Mutations at an antibody interface with gamma-glutamylcyclotransferase

The target is gamma-glutamylcyclotransferase from Diaphorina citri: MIEDHFYYFAYGSNISSSTLRKYCPTAEKVRLAKLNDYRLDFQFWATIVPHKNKHVWGVLWLIHNRDIPQLDYYEDVENGLYRVIQVDVEPHASTAIPITCRCYEMISVPTPEHCLTQQQNVNTHLEPGRKPATWYMKNIIDSSIENEIPEYYITELKSVPTVECEFRE

The starting antibody Fv, numbered sequentially along each chain, is: VH: EVQLVESGGGLVQPGGSLRLSCAASGFILSDYNMHWVRQAPGKGLEWVGLIKFDRVQIIYDPKFQDRATISADNSKNTAYLQMNSLRAEDTAVYYCARQDGLAVAYWGQGTLVTVSS VL: DIQMTQSPSSLSASVGDRVTITCRASRDIFKFLNWYQQKPGKAPKVLIYYADTLQEGVPSRFSGSGSGTDYTLTISSLQPEDFATYYCLQIYKSPATFGQGTKVEIK

Predicted complex (target, then binder):
Amino acid sequence: MIEDHFYYFAYGSNISSSTLRKYCPTAEKVRLAKLNDYRLDFQFWATIVPHKNKHVWGVLWLIHNRDIPQLDYYEDVENGLYRVIQVDVEPHASTAIPITCRCYEMISVPTPEHCLTQQQNVNTHLEPGRKPATWYMKNIIDSSIENEIPEYYITELKSVPTVECEFRE
Amino acid sequence: EVQLVESGGGLVQPGGSLRLSCAASGFILSDYNMHWVRQAPGKGLEWVGLIKFDRVQIIYDPKFQDRATISADNSKNTAYLQMNSLRAEDTAVYYCARQDGLAVAYWGQGTLVTVSS
Amino acid sequence: DIQMTQSPSSLSASVGDRVTITCRASRDIFKFLNWYQQKPGKAPKVLIYYADTLQEGVPSRFSGSGSGTDYTLTISSLQPEDFATYYCLQIYKSPATFGQGTKVEIK
């Protein structure tokens, strides 16, 4: 590991290299990784929640420390949307021991009023504010397929209910 | 080549409304936070608000909350600022600006709104 | 809201002088501060972002420094083309806020 770098575990939109590199141009993909004893959850955006015997698939990145401010800004850490945590991830198809990574966990529930106003209560009785946007889930699913995340997990991602949500005039 | 072109400014009577456009070319508008900033003649810069496409969030300076609406049409690669109940003090050049990481870096040329009887 | 106070409001200096402009935030902004130059009739041009990072294409005589609440823009050797008004902008918390500006006039 090169000094002045950190490992980052991405489980949501930042699985996509094109998305992550907008904020972290120094990011280099290491490999697929798994976070044990957490589950993936959605509060409009992706998050992780401690949950024994569950797991989260994602991508392990190596990033230079100078990109931390842009990553934290993207995750809205200073306004309390996500907080920084450290997690141990299992690199896929590797003999290496678990790697301690920077990771982000949601700490406040967003209020996407523009989506809720336009798409409120179109189908089932899931809490409207918890459903991710269709475009958001599509991006996560597509980048997960590109990174060869296991098919059973892709099937679970595709089962997540979504709402249509974008800015329109 | 990254360009932002504001339009829709002009002369408007007090109490009127105006919709400003920010047409983007050379990049996909919805990949960036887009800011609206204004400047009254001879005065400083004043932040109006922004649209965060990746967070589906629109944020205003509270002084504009009740009479400004920021929106976008991604099929036209254009952001909008609607101002209602215009007053003389709303006379200003209005800019849109693209945020690149931590820099609000690319600005349009601005469009002048004059509120006068 | 975070208030940004710039000083001085205006200054006059000679070509070659070292010029220092300060910006004070009403609370910690953790270096989320941009500096802008604006010439009459033109849009603002970013010089510095994240308090001390020089924007590509900006002359190296411009530098930024600071942390916490106190931030400084320095022009190491003032040039005739540096006649302009300078603004700071914090983007740490919404609403983003500008300083009131510093007009630099060349003697």

All structures and outcomes described here are a model's predictions, and none has been checked by experiment.

The first trial makes L:Y92K (L: and H: mark the antibody's light and heavy chains; target residues have no prefix). The variant ranks about the same as the starting design, which remains the parent sequence. Tyrosine in this CDR-L3 position lies against E78 and hydrogen-bonds to it. Lysine keeps the packing and forms a salt bridge, while H:V56 loses contact with C115. One polar partner for the carboxylate seems to serve about as well as the other.

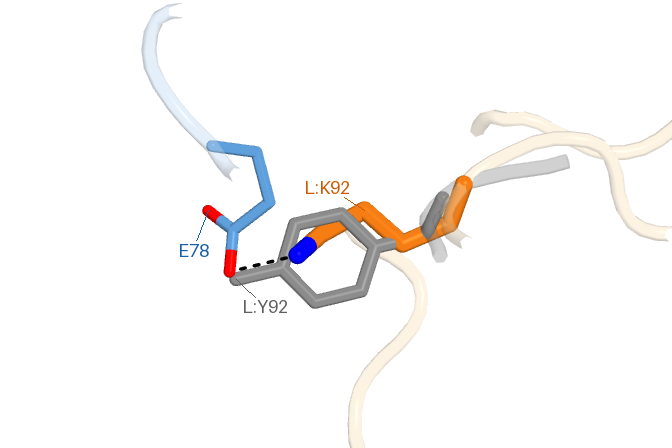
L:Y92K beside E78, with the old side chain in gray, the new one in orange and the target in blue. These views use one predicted model apiece and draw its polar contacts as dashes; the description keeps to bonds found in a majority of the models.

Combining H:K52F with L:K93Q makes binding far less likely, by the model. In the parent sequence, H:K52 in CDR-H2 grazes D76 and F167, and L:K93 hydrogen-bonds to N79. The variant cannot be placed reliably on the target. Removing positive charge near acidic D76 and E78 may be costly, but neither mutation can be singled out.

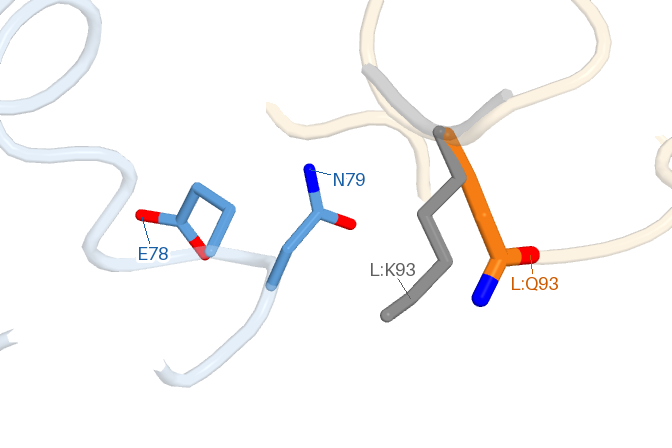
L:K93Q laid onto the parent's pose, with E78 and N79.

The pair H:F53T and H:I58Y ranks much worse. Both original CDR-H2 side chains rest against F167 in a target loop, and H:I58 also meets H114. The new contacts are uncertain, though shrinking one hydrophobic residue while enlarging the other could spoil the fit around the F167 ring.

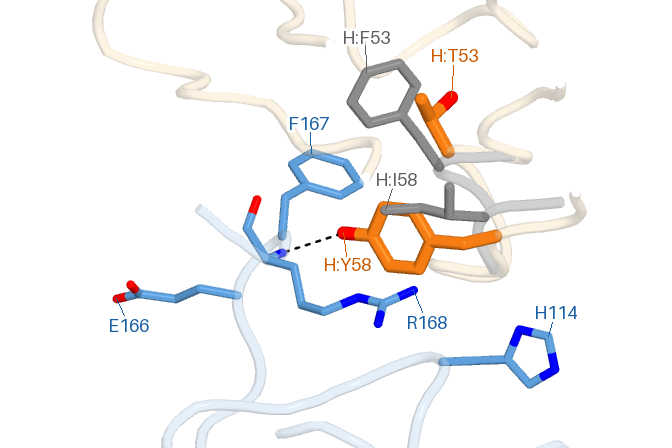
H:F53T and H:I58Y with H114, E166, F167 and R168.

With H:D31W and L:I91D, the design ranks far worse. H:D31 in CDR-H1 only brushes K22, whereas L:I91 lies against the helical residue Y73. No dependable complex emerges. A carboxylate beside an aromatic face is a plausible liability, as is the bulk of tryptophan near K22.

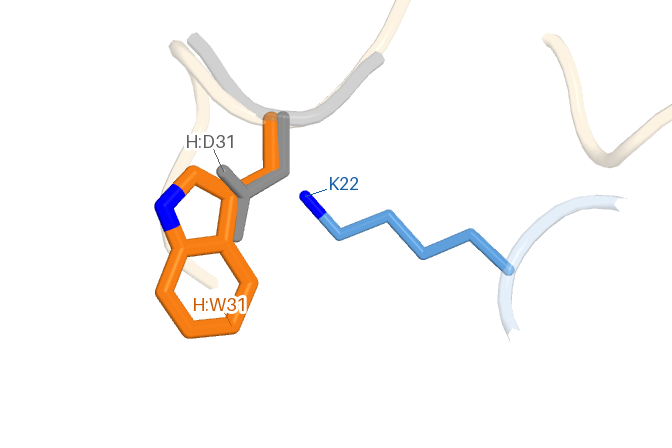
H:D31W superimposed on the parent's pose, near K22.

The next trial pairs L:F30L with L:Y92R, and the variant ranks better, becoming the parent sequence. Leucine in CDR-L1 packs against E78, which phenylalanine scarcely reached. Arginine keeps the packing of tyrosine on that glutamate and replaces its hydrogen bond with a salt bridge. Since lysine formed such a bridge without benefit, charge alone is an unlikely explanation. The gain may come from the leucine, the shape of arginine, or both.

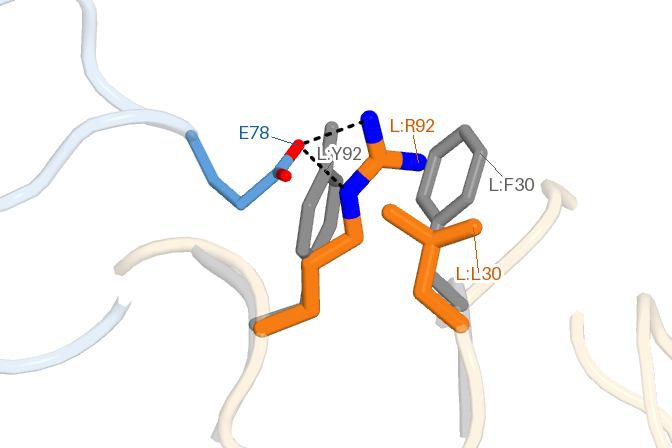
L:F30L and L:Y92R around E78.

On its own, H:I51L ranks worse. Isoleucine and leucine both sit against F167, so the contacts do not explain the result. The branching of the side chain may matter to the shape of CDR-H2.

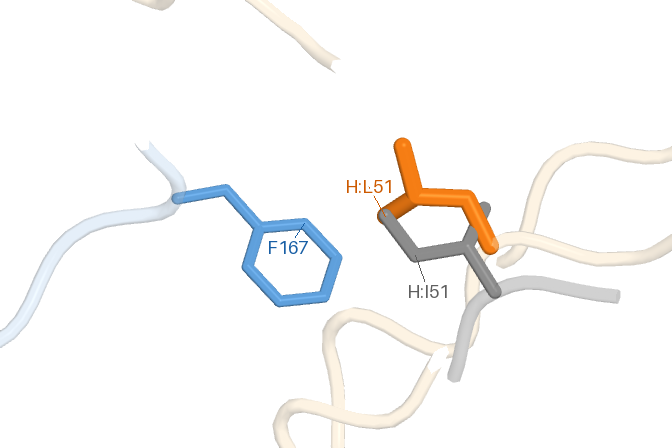
H:I51L next to F167.

A variant carrying H:D31E and H:F53Y is much less likely to bind, by the model. In the current parent sequence, H:D31 forms a salt bridge with K22 and H:F53 leans on F167. The mutations add only a methylene and a hydroxyl, yet leave the binding mode unresolved. Chemically conservative changes are not necessarily tolerated.

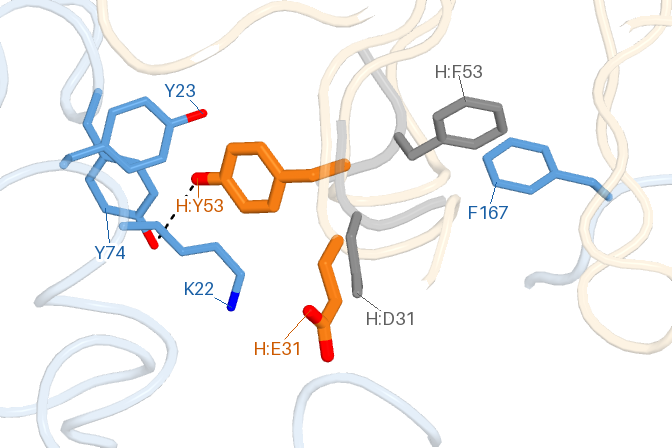
H:D31E and H:F53Y with K22, Y23, Y74 and F167.

Introducing H:D54Y and H:I58P gives a far worse ranking. The aspartate hydrogen-bonds to Y23, and the isoleucine contacts H114 and F167. Without a trustworthy pose for the variant, the cause is conjecture: tyrosine may be too large for the site by Y23, and proline may distort the CDR-H2 backbone.

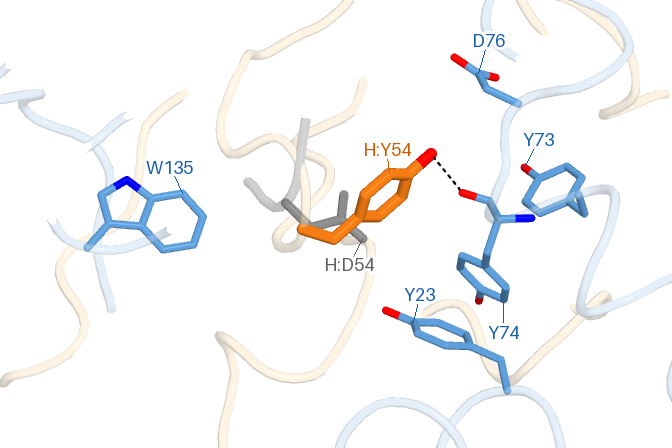
H:D54Y among Y23, Y73, Y74, D76 and W135.

The single mutation L:R92N ranks far worse. Arginine both lies along E78 and pairs with its charge, whereas the asparagine variant has no well-defined placement. The uncharged tyrosine of the starting design did support a complex, so lost packing may matter as much as lost charge.

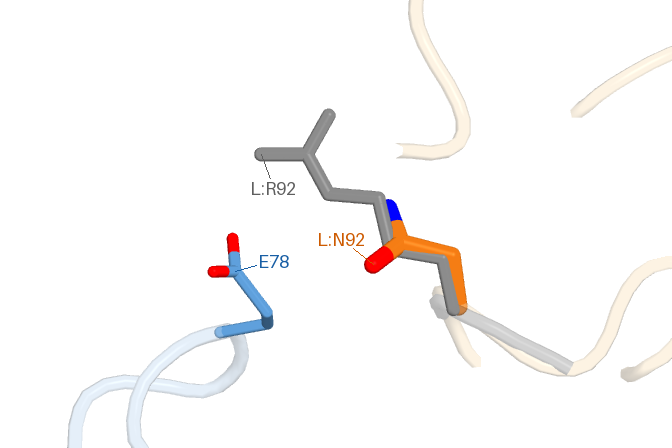
L:R92N laid onto the parent's pose, beside E78.

Together, L:L30S and L:R92P make the design more likely to bind, by the model, and both are carried forward. Serine largely withdraws from E78. Proline gives up the salt bridge but packs against Y73 and E78, and its backbone hydrogen-bonds to N79, while neighbouring L:K93 takes over the pairing with E78. Packing is lost between H:R55 and L81, H:V56 and F44, and L:F32 and Y73. Proline may hold CDR-L3 in a shape that outweighs these losses, although its effect is not separated from that of serine.

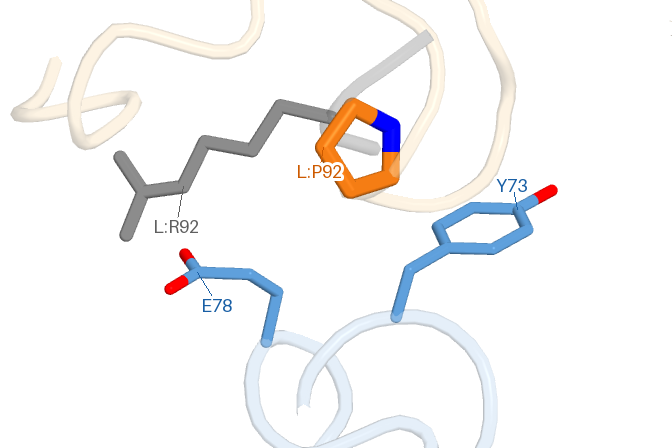
L:R92P with Y73 and E78.

Against this new parent sequence, H:D54N with H:G101Y ranks much worse. Residue H:54 exchanges its hydrogen bond to Y23 for packing against Y74. In CDR-H3, glycine only skims Q70 and Y73, while tyrosine lies against P25 and Q70. The added packing may fail to repay the lost hydrogen bond, or the large ring may itself disturb the fit.

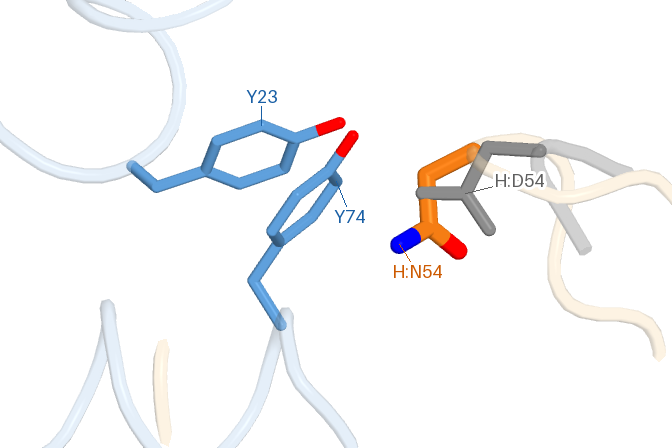
H:D54N with Y23 and Y74.

The combination of H:F53Y and L:I91Y is far less likely to bind, by the model. In this parent sequence, the original residues make only glancing contact with F167 and Y73, respectively. H:Y53 packs against Y23 and Y74, and L:Y91 both packs against Y73 and hydrogen-bonds to it. However, H:R55 loses its packing on W45, H:I58 on F167, and H:Q99 on Y73. The larger side chains appear to gain their contacts at the expense of established ones.

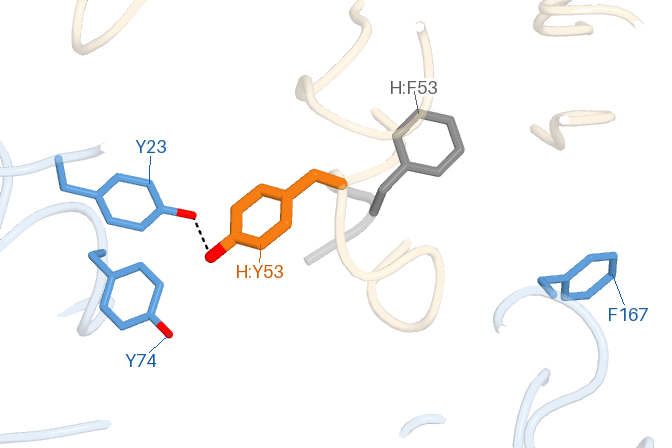
H:F53Y with Y23, Y74 and F167.

When H:F53Y is paired with H:R55I, the design ranks far worse. The arginine rests on W45, hydrogen-bonds to the backbone of Y74 and forms a salt bridge with E75. An isoleucine side chain can supply neither polar interaction, and the model finds no convincing pose. H:F53Y is also suspect, since every variant containing it falls far behind, though it is never tested alone.

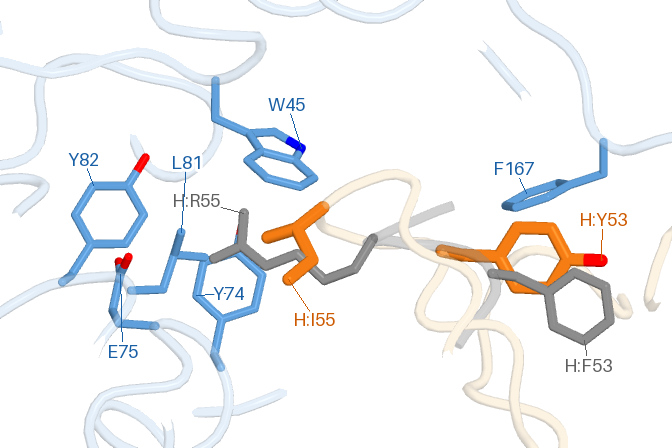
H:F53Y and H:R55I with W45, Y74, E75, L81, Y82 and F167.

The mutation L:S94N ranks better and joins the parent sequence. The backbone hydrogen bond from this CDR-L3 position to N79 persists, and the larger side chain now packs against N79 as well. The gain probably reflects this extra contact, made without sacrificing others.

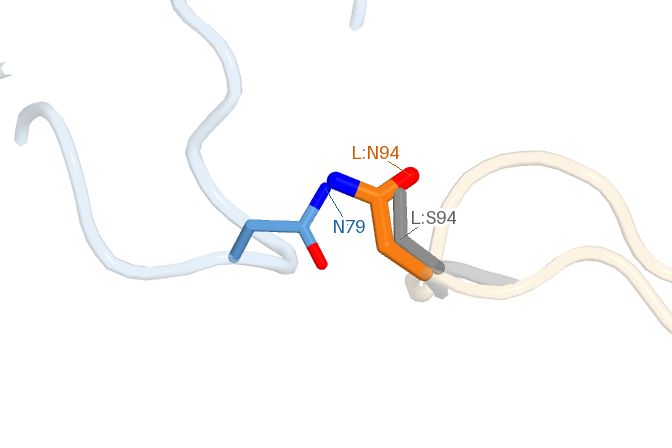
L:S94N beside N79.

Making H:V56A and L:F32L leaves the design much less likely to bind, by the model. In the latest parent sequence, valine nestles among F44, W45, C115, C165 and F167; alanine keeps the aromatic contacts but reaches neither cysteine. L:F32 packs against P69 and E78, whereas leucine merely grazes E78. Elsewhere, Y73 loses its hydrogen bond with H:N33 and its packing with L:P92, and H:I58 leaves H114. New packing of H:R55 on Y74 and L:I91 on Y73 does not make up the difference. Either smaller side chain may leave its site underfilled.

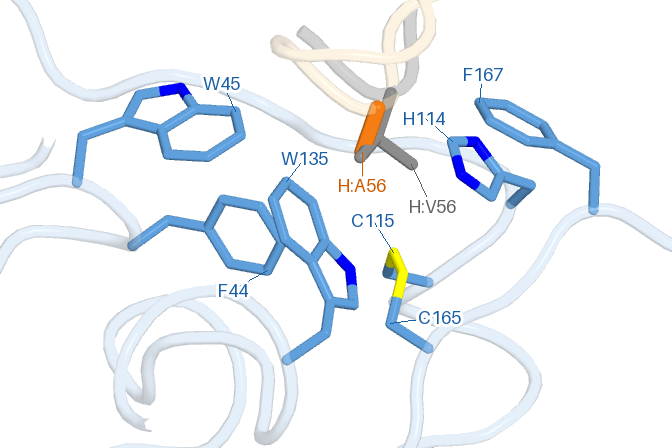
H:V56A among F44, W45, C115, C165 and F167.

A trial of H:D54N with L:N94R ranks far worse. H:N54 lacks the hydrogen bond to Y23 and only brushes W45, W135 and R168. L:R94 still packs against N79 but trades its backbone hydrogen bond for a salt bridge with D76. H:D31 also gains a salt bridge with K22 and L:I91 packs against Y73, while H:I58 loses F167. Both variants containing H:D54N lose the Y23 bond and fare poorly, which suggests that the bond matters, though each carries another mutation.

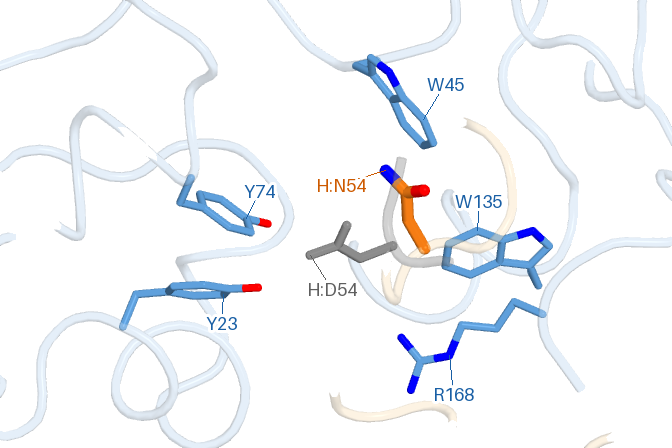
H:D54N with Y23, W45, Y74, W135 and R168.

The best design overall carries L:F30S, L:Y92P and L:S94N with an unchanged heavy chain, and it ranks far better than the start, with a confidently predicted interface. Its sequence is: VH: EVQLVESGGGLVQPGGSLRLSCAASGFILSDYNMHWVRQAPGKGLEWVGLIKFDRVQIIYDPKFQDRATISADNSKNTAYLQMNSLRAEDTAVYYCARQDGLAVAYWGQGTLVTVSS VL: DIQMTQSPSSLSASVGDRVTITCRASRDISKFLNWYQQKPGKAPKVLIYYADTLQEGVPSRFSGSGSGTDYTLTISSLQPEDFATYYCLQIPKNPATFGQGTKVEIK

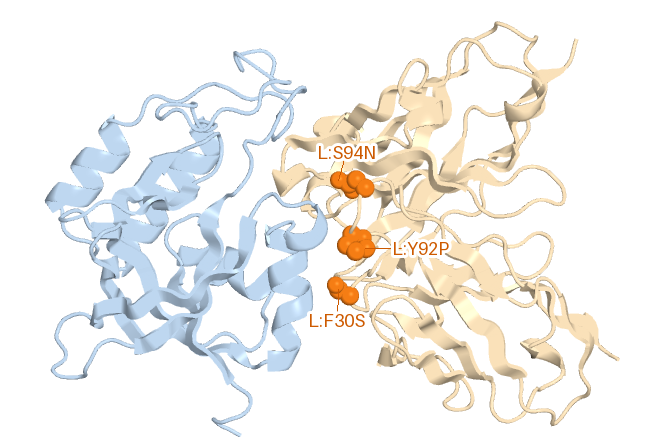
The final complex, with the target in pale blue, the antibody in pale orange and the side chains that differ from the start as orange spheres.

For this target, the predictions favor a CDR-H2 that combines hydrophobic fit with specific polar contacts. Branched aliphatic side chains at H:I51, H:V56 and H:I58 meet F167, with the valine also reaching F44, W45 and the nearby cysteines. Beside them, H:D54 offers a carboxylate to Y23, and basic H:K52 and H:R55 pair with D76 and E75. The helical surface from P69 to Y73 takes hydrogen bonds from H:N33 and H:Q99 and packing from H:L102, L:F32 and L:Y50.

The predicted gains lie in the light chain, around E78 and N79. The favored arrangement has proline at L:92, accompanied by serine at L:30, with lysine at L:93 to pair with E78 and asparagine at L:94 to lie against N79. The model disfavors leucine at H:51 and asparagine at L:92. With less certainty, because the evidence comes from paired mutations, it also disfavors removing the CDR-H2 charges, replacing H:F53, H:I58 or L:I91, and shrinking H:V56 or L:F32.